Antibody Fv against the Sphingobium hemerythrin domain-containing protein

Target, a hemerythrin domain-containing protein from Sphingobium: MDIDELRRQHADVIAIAEQLAEAVADDTQPRSVSALRWRLARLLLAHLAIEDDHFYPAMLARGNAAARATASRFQSEMGTLSAAFTRYMAAWTDPEIAAQWPRFCVETRAILAALGRRVEQENVLLYPLAPPDWHRRSRVLPSRTSA
Starting binder, an antibody Fv with heavy chain (H:) and light chain (L:), each numbered sequentially as shown: VH: DVQLQESGPSLVKPSQTLSLTCSVTGDSILADEWSWIRKFPGNRLEYMGYVGYDGGTKYNPSLKSRISITRDTSKNQYYLDLNSVTTEDTATYYCANGNLEYWGQGTLVTVSA VL: DIVLTQSPATLSVTPGNSVSLSCRASQSVELDLHWYQQKSHESPRLLIKYATRRVSGIPSRFRGRGRGTRFRLSINSVETEDFGMYFCQQGMQDPKTFGGGTKLEIK

Backbone model:
Amino acid sequence: MDIDELRRQHADVIAIAEQLAEAVADDTQPRSVSALRWRLARLLLAHLAIEDDHFYPAMLARGNAAARATASRFQSEMGTLSAAFTRYMAAWTDPEIAAQWPRFCVETRAILAALGRRVEQENVLLYPLAPPDWHRRSRVLPSRTSA
Amino acid sequence: DVQLQESGPSLVKPSQTLSLTCSVTGDSILADEWSWIRKFPGNRLEYMGYVGYDGGTKYNPSLKSRISITRDTSKNQYYLDLNSVTTEDTATYYCANGNLEYWGQGTLVTVSA
Amino acid sequence: DIVLTQSPATLSVTPGNSVSLSCRASQSVELDLHWYQQKSHESPRLLIKYATRRVSGIPSRFRGRGRGTRFRLSINSVETEDFGMYFCQQGMQDPKTFGGGTKLEIK
Repeated sequence: MDIDELRRQHADVIAIAEQLAEAVADDTQPRSVSALRWRLARLLLAHLAIEDDHFYPAMLARGNAAARATASRFQSEMGTLSAAFTRYMAAWTDPEIAAQWPRFCVETRAILAALGRRVEQENVLLYPLAPPDWHRRSRVLPSRTSA
Repeated sequence: DVQLQESGPSLVKPSQTLSLTCSVTGDSILADEWSWIRKFPGNRLEYMGYVGYDGGTKYNPSLKSRISITRDTSKNQYYLDLNSVTTEDTATYYCANGNLEYWGQGTLVTVSA
Repeated sequence: DIVLTQSPATLSVTPGNSVSLSCRASQSVELDLHWYQQKSHESPRLLIKYATRRVSGIPSRFRGRGRGTRFRLSINSVETEDFGMYFCQQGMQDPKTFGGGTKLEIK
């Protein structure tokens, strides 16, 4: 399990989320957002699948007591956010976005804020509790220029 | 720039239901989870519970079957109902977001005959 | 429930001096410990999140440290606006709980 890769996936998801937040900032001027929404959904759902299929099971099996308790809590809460995101994507088809742009903007900003707060919590509270050997993030070897 | 404002009665009789409203401005109520906290005389703070992103709730077990937290996304408001109150429920009630960063100003509710 | 014990209950200080407030958890909360200030007739104000991270707009004289069960909030060179109540709060285990508070008052 590679925590640095999970953190990179978080950064990628947040970067797309920020672009989408900018695109929906003006409630009065519809924008084409299909490409951004598709990219966000692909990156987020792939990341969540890695967490569900690999990260959480490994934390629950191999983590210490604090790590297992935290992972169990976060796993339970993630199901709620994932369901909310799925409903958001399904509800907002391109025709619905065009028909109700201001409401789409409000709901988009809401789900993006929820995602941002969750990513912060995982980075601060969850990922640091992973076993030490999962934190071998960099492929850069110790510098040998002086040696 | 999220702001929260509690409203509701300042006096409730024993055995009645305490009902409070939190009005949220500056962002959509869908953007967070929303909590109720109370502060008793003597400065003891108690976390009461929250309503989550999907409308699901979680409550402090100490309040169990007496508490209900609901929301109305069209009004950008969420609500506290606390049933069967006693004088021990006299407190200042605060609404707050899920990570307890933004708080309302608080409203004192006195439970008295 | 996780019990948070704050000490001292009251701390008298002359402005300009530095103080340290203690919060002890009955079991590990790792970094899920937060500090609040509450002045008379105001709502709680978040100062430090996740044990050490100052919230935007909080002066650098406030510093949090600790992990697990033992936490401290330091205030270097206390200013007159700093007087009031200080609470710690844990989010590790539901229900979230608060400490009993430390009153910081003018000596």

The structures here, and every statement about binding, are reasonable guesses from a structure prediction model; nothing has been measured.

The first mutant carries L:Y50N, in CDR-L2. In the starting binder, L:Tyr50 lies against the target's Glu120, Val124 and Leu125. The L:Y50N mutant is predicted to bind the target about as well as the incumbent, which therefore stays. The model keeps L:Asn50 against Val124 and Leu125 but loses the contact with Glu120, while the backbone of L:Gly91 gains a hydrogen bond to the target's Arg73. That new bond may offset what the smaller side chain gives up.

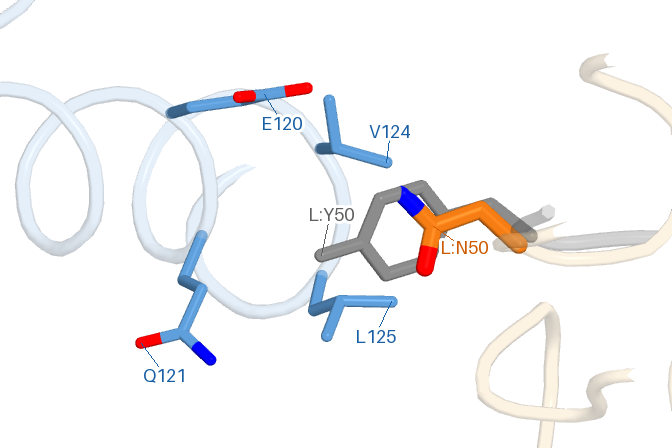
Close-up of L:Y50N with the target's Glu120, Gln121, Val124 and Leu125; the old side chain is gray, the new one orange and the target's residues blue. The close-ups each come from a single predicted structure, whose polar contacts are dashed; the text follows the consensus of the predictions, so the two can differ.

L:D32N is a change in CDR-L1. L:Asp32 forms a salt bridge with the target's Arg73 and also touches Leu125. When L:D32N is introduced, the complex with the target is predicted to be weaker, and the incumbent stays. The model can't place this mutant with confidence, so there are no new contacts to read. A fitting inference is that asparagine, being neutral, gives up the charge pairing with Arg73.

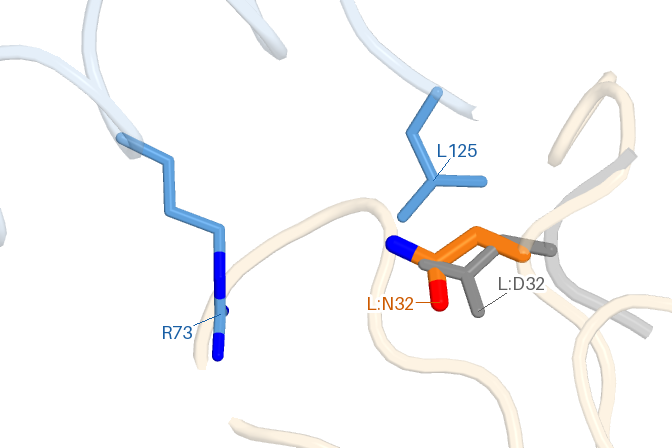
Close-up of L:D32N with the target's Arg73 and Leu125.

L:G91D puts an acidic side chain into CDR-L3, where L:Gly91 has only marginal contact with the target's Arg73. According to the prediction, the L:G91D mutant binds the target far worse than the incumbent, which is kept. Again the binding mode is too uncertain to give contacts. Opposite charges should attract here, so charge alone doesn't account for the result; perhaps the site has little room for a larger side chain.

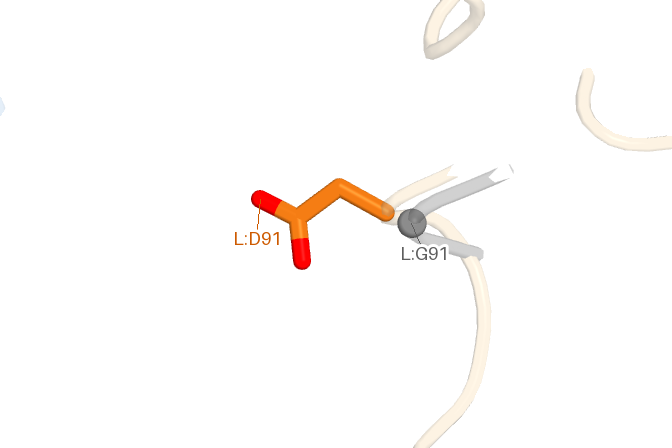
Close-up of L:G91D, with no target residue close enough to be drawn.

L:R53S shortens a side chain in CDR-L2. L:Arg53 rests against the target's Val124. Taken on its own, L:R53S appears to be neutral for predicted binding, so the incumbent stays. L:Ser53 has no lasting contact with the target in the model. The arginine's contact with Val124 probably contributes little, which is plausible for a charged residue beside an apolar one.

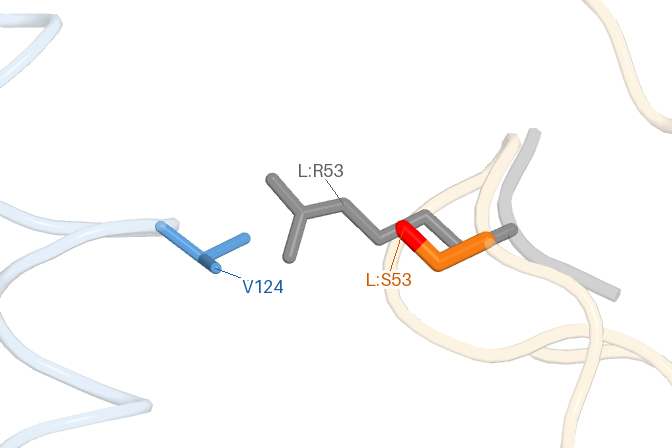
Close-up of L:R53S with the target's Val124.

The H:A31S/L:G91P mutant changes both chains. In CDR-H1, H:Ala31 sits against the target's Ala110, and its backbone hydrogen-bonds to Arg117. In CDR-L3, L:Gly91 is only loosely near Arg73. Computationally, the binder carrying H:A31S/L:G91P fares far worse than the incumbent, which stays in place. The model settles on no reliable arrangement for either new residue. Proline is bulkier and more rigid than glycine, which may be part of the trouble, but the two changes come together and neither can be singled out.

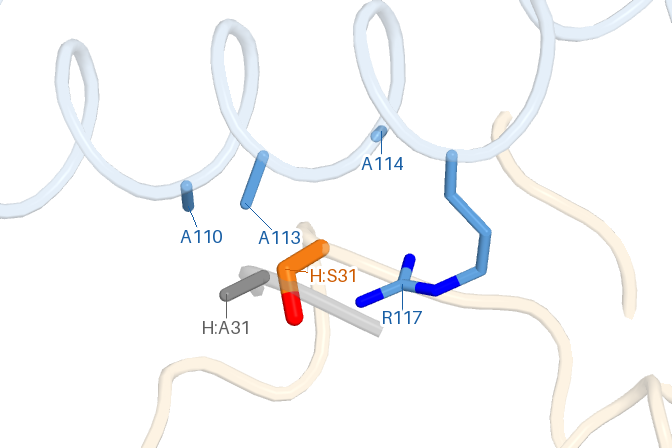
Close-up of H:A31S with the target's Ala110, Ala113, Ala114 and Arg117.

L:G91S tries a small polar side chain at the same CDR-L3 position, where the glycine makes only slight contact with Arg73. With L:G91S, this binder is predicted to grip the target much worse, and the incumbent is retained. No trustworthy contacts come with the prediction, so they can't explain the loss. Since serine is small, size may not be the whole story; glycine's backbone freedom could also matter.

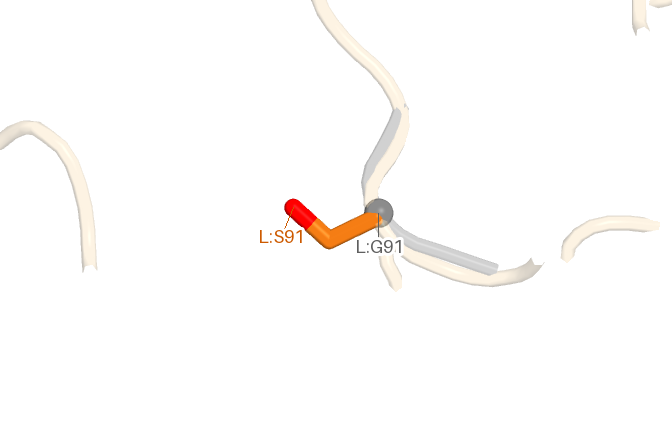
Close-up of L:G91S, with no target residue close enough to be drawn.

L:Y50R returns to CDR-L2, replacing the tyrosine that touches the target's Glu120, Val124 and Leu125. The L:Y50R mutant is likely, by the model's reckoning, to bind the target far less avidly than the incumbent, which stays. The mutant's own pose is unreliable. Arginine could in principle pair with Glu120, but a long charged side chain is a poor match for the apolar Val124 and Leu125, and that may outweigh any attraction.

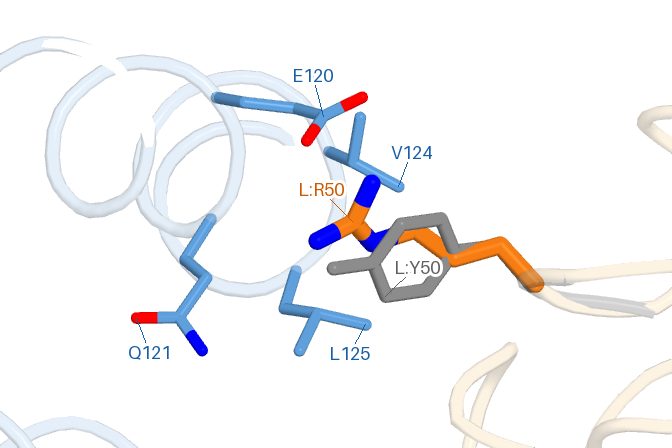
Close-up of L:Y50R, laid onto the earlier design's pose, with the target's Glu120, Gln121, Val124 and Leu125.

H:D54T is a change in CDR-H2, where H:Asp54 lies against the target's Thr80. When H:D54T is introduced, the complex with the target is predicted to be no different, and the incumbent stays. H:Thr54 keeps no durable contact in the model. The simplest inference is that neither the acidic charge nor the touch on Thr80 matters much here.

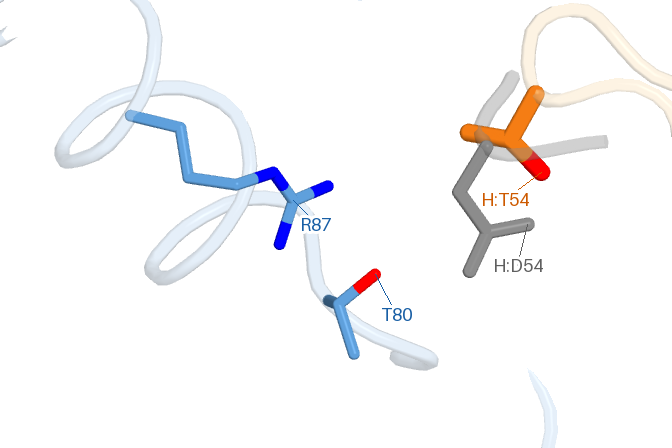
Close-up of H:D54T with the target's Thr80 and Arg87.

The L:E30M/L:L31G mutant alters two neighbors in CDR-L1. L:Glu30 touches the target's Ala66 and Leu129, while L:Leu31 only grazes Val124 and Leu125. According to the prediction, the L:E30M/L:L31G mutant binds the target far worse than the incumbent, which is kept. The model gives no dependable pose for it. Glycine removes an apolar side chain and adds backbone flexibility, either of which could hurt, but the pair doesn't show which change is responsible.

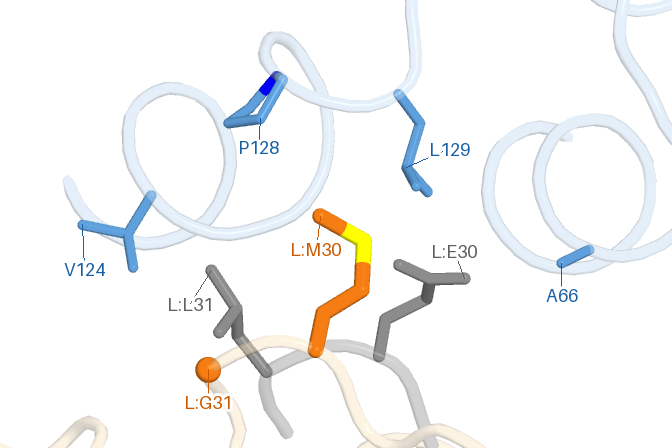
Close-up of L:E30M/L:L31G with the target's Ala66, Val124, Pro128 and Leu129.

L:Y50H is another change to the CDR-L2 tyrosine that meets Glu120, Val124 and Leu125. Taken on its own, L:Y50H appears to disfavor binding in the model, and the incumbent stays. L:His50 still touches all three of those target residues, so its own contacts don't explain the drop. Elsewhere, H:Arg71 now comes close to the target's Arg87, and repulsion between these like charges may contribute.

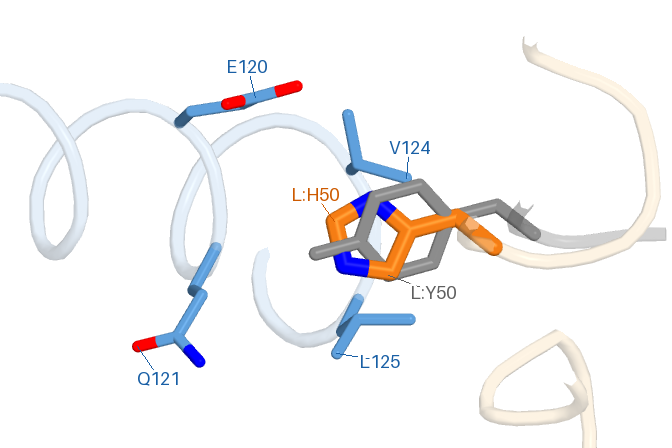
Close-up of L:Y50H with the target's Glu120, Gln121, Val124 and Leu125.

H:E33M replaces an acidic residue in CDR-H1 with an apolar one. H:Glu33 has no lasting contact with the target. Computationally, the binder carrying H:E33M compares favorably with the incumbent and takes its place. H:Met33 now lies against the target's Glu77. H:Tyr53 also reaches Glu77 and Met78, and the backbone of L:Gly91 hydrogen-bonds to Arg73. Removing a negative charge near the acidic Glu77 probably eases the approach.

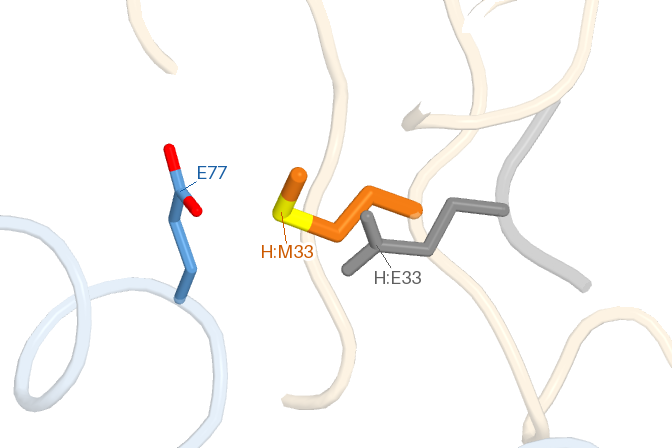
Close-up of H:E33M with the target's Glu77.

H:L30S, also in CDR-H1, is made on the binder that now carries H:E33M. H:Leu30 has no settled contact with the target. With H:L30S, this binder is predicted to grip the target better, and the mutant becomes the incumbent. H:Ser30 doesn't make a stable contact either, so the interface offers no direct explanation. An indirect effect, such as hiding less apolar surface from water, is possible but unproven.

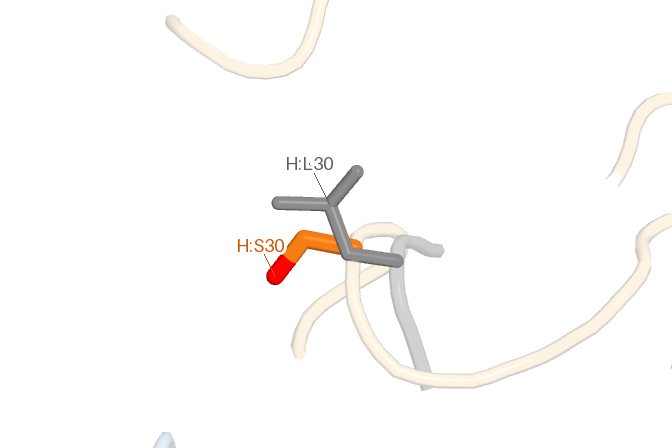
Close-up of H:L30S, with no target residue close enough to be drawn.

The H:D32N/H:Y53V mutant changes CDR-H1 and CDR-H2 together. H:Asp32 touches the target's Arg117 and forms a salt bridge with it; H:Tyr53 rests against Ala114. The H:D32N/H:Y53V mutant is predicted to bind the target about as well as the incumbent, which stays. H:Asn32 keeps a hydrogen bond to Arg117. H:Val53 touches Met78 and forms a backbone-to-backbone hydrogen bond with Glu77. H:Tyr50 now hydrogen-bonds to Ser76 and meets Glu77, and H:Asp54 touches Gly79. These gains may balance the lost charge pair, though the two changes can't be judged separately.

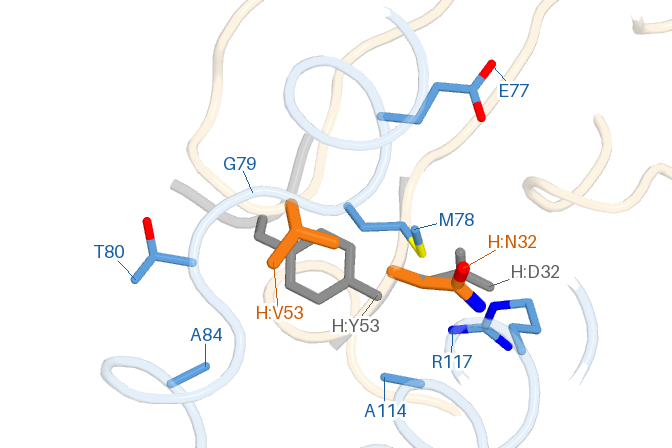
Close-up of H:D32N/H:Y53V with the target's Glu77, Met78, Gly79, Thr80, Ala84, Ala114 and Arg117.

The H:A31F/L:G91A mutant pairs a large aromatic residue in CDR-H1 with a small addition in CDR-L3. H:Ala31 sits against the target's Ala110 and Ile111, with a backbone hydrogen bond to Arg117; the backbone of L:Gly91 hydrogen-bonds to Arg73. When H:A31F/L:G91A is introduced, the complex with the target is predicted to be tighter, and this mutant becomes the incumbent. H:Phe31 adds Ala84 to its neighbors, and both backbone bonds survive. H:Ser28 gains a hydrogen bond to Glu107, while H:Tyr53 trades Ala114 for Leu81. The larger apolar surface of phenylalanine suits this patch and may help, but the prediction doesn't divide the credit between the two changes.

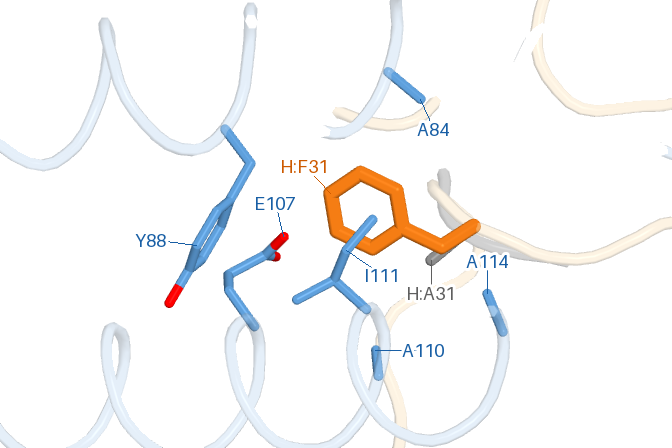
Close-up of H:A31F with the target's Ala84, Tyr88, Glu107, Ala110, Ile111 and Ala114.

The H:S28N/L:D32N mutant is made on that binder. In CDR-H1, H:Ser28 hydrogen-bonds to the target's Glu107; in CDR-L1, L:Asp32 has its salt bridge with Arg73 and touches Leu125. According to the prediction, the H:S28N/L:D32N mutant binds the target no differently from the incumbent, which stays. H:Asn28 keeps the bond to Glu107 and lies closer against it. L:Asn32 replaces the salt bridge with a hydrogen bond to Arg73 and still meets Leu125, while L:Glu30 touches Ala66. The polar contacts that remain may make up for the lost charge. L:D32N alone looked harmful in the starting binder, so its effect may depend on the rest of the interface or on its partner here.

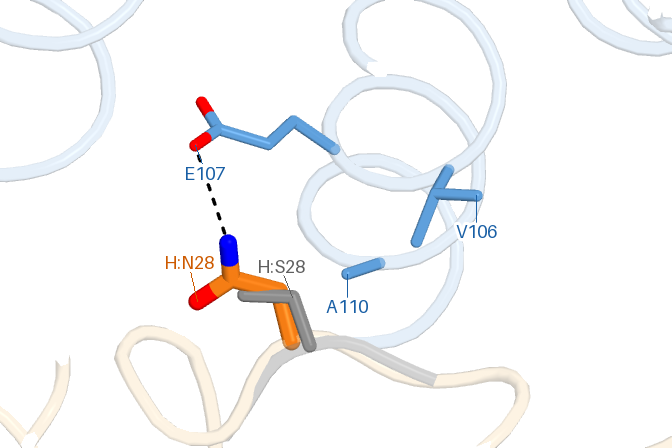
Close-up of H:S28N with the target's Val106, Glu107 and Ala110.

The overall best is the binder carrying H:L30S/H:A31F/H:E33M/L:G91A, predicted to bind far better than the starting one: VH: DVQLQESGPSLVKPSQTLSLTCSVTGDSISFDMWSWIRKFPGNRLEYMGYVGYDGGTKYNPSLKSRISITRDTSKNQYYLDLNSVTTEDTATYYCANGNLEYWGQGTLVTVSA VL: DIVLTQSPATLSVTPGNSVSLSCRASQSVELDLHWYQQKSHESPRLLIKYATRRVSGIPSRFRGRGRGTRFRLSINSVETEDFGMYFCQQAMQDPKTFGGGTKLEIK

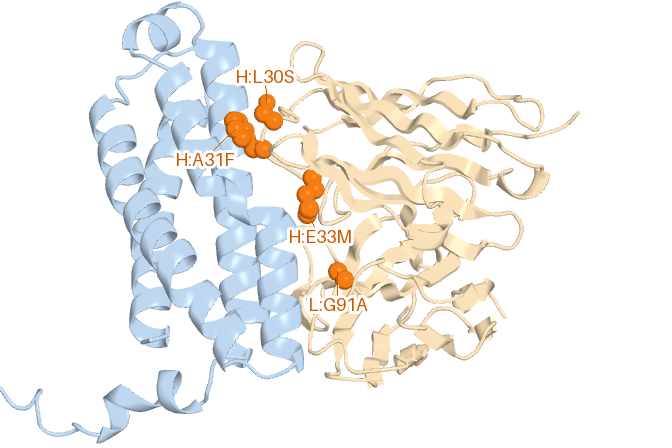
The whole final complex, with the target pale blue, the binder pale orange and the side chains that differ from the start shown as orange spheres.

What this target wants, as far as the predictions go, is an apolar CDR-H1 contact framed by charge pairs. At H:31 they favor a large aromatic side chain against Ala84, Ala110 and Ile111, though phenylalanine was tried only alongside L:G91A. At H:33 they favor an apolar residue over an acidic one near Glu77. Serine is preferred to leucine at H:30, for reasons the contacts don't show. H:32 and L:32 face Arg117 and Arg73: aspartate can pair with either, and asparagine is sometimes tolerated, but L:D32N was costly in the starting binder. L:Lys49 and L:Lys96 supply the positive charge that Glu120 and Glu77 call for. At L:50, tyrosine or asparagine is favored over histidine, and arginine is best avoided. L:91 should stay very small: aspartate and serine fare badly, proline does so in a pair, and alanine is accepted in the best binder, where its backbone still bonds to Arg73. H:54 and L:53 seem free to vary, at least to the residues tried, while changing L:30 and L:31 together is a risk.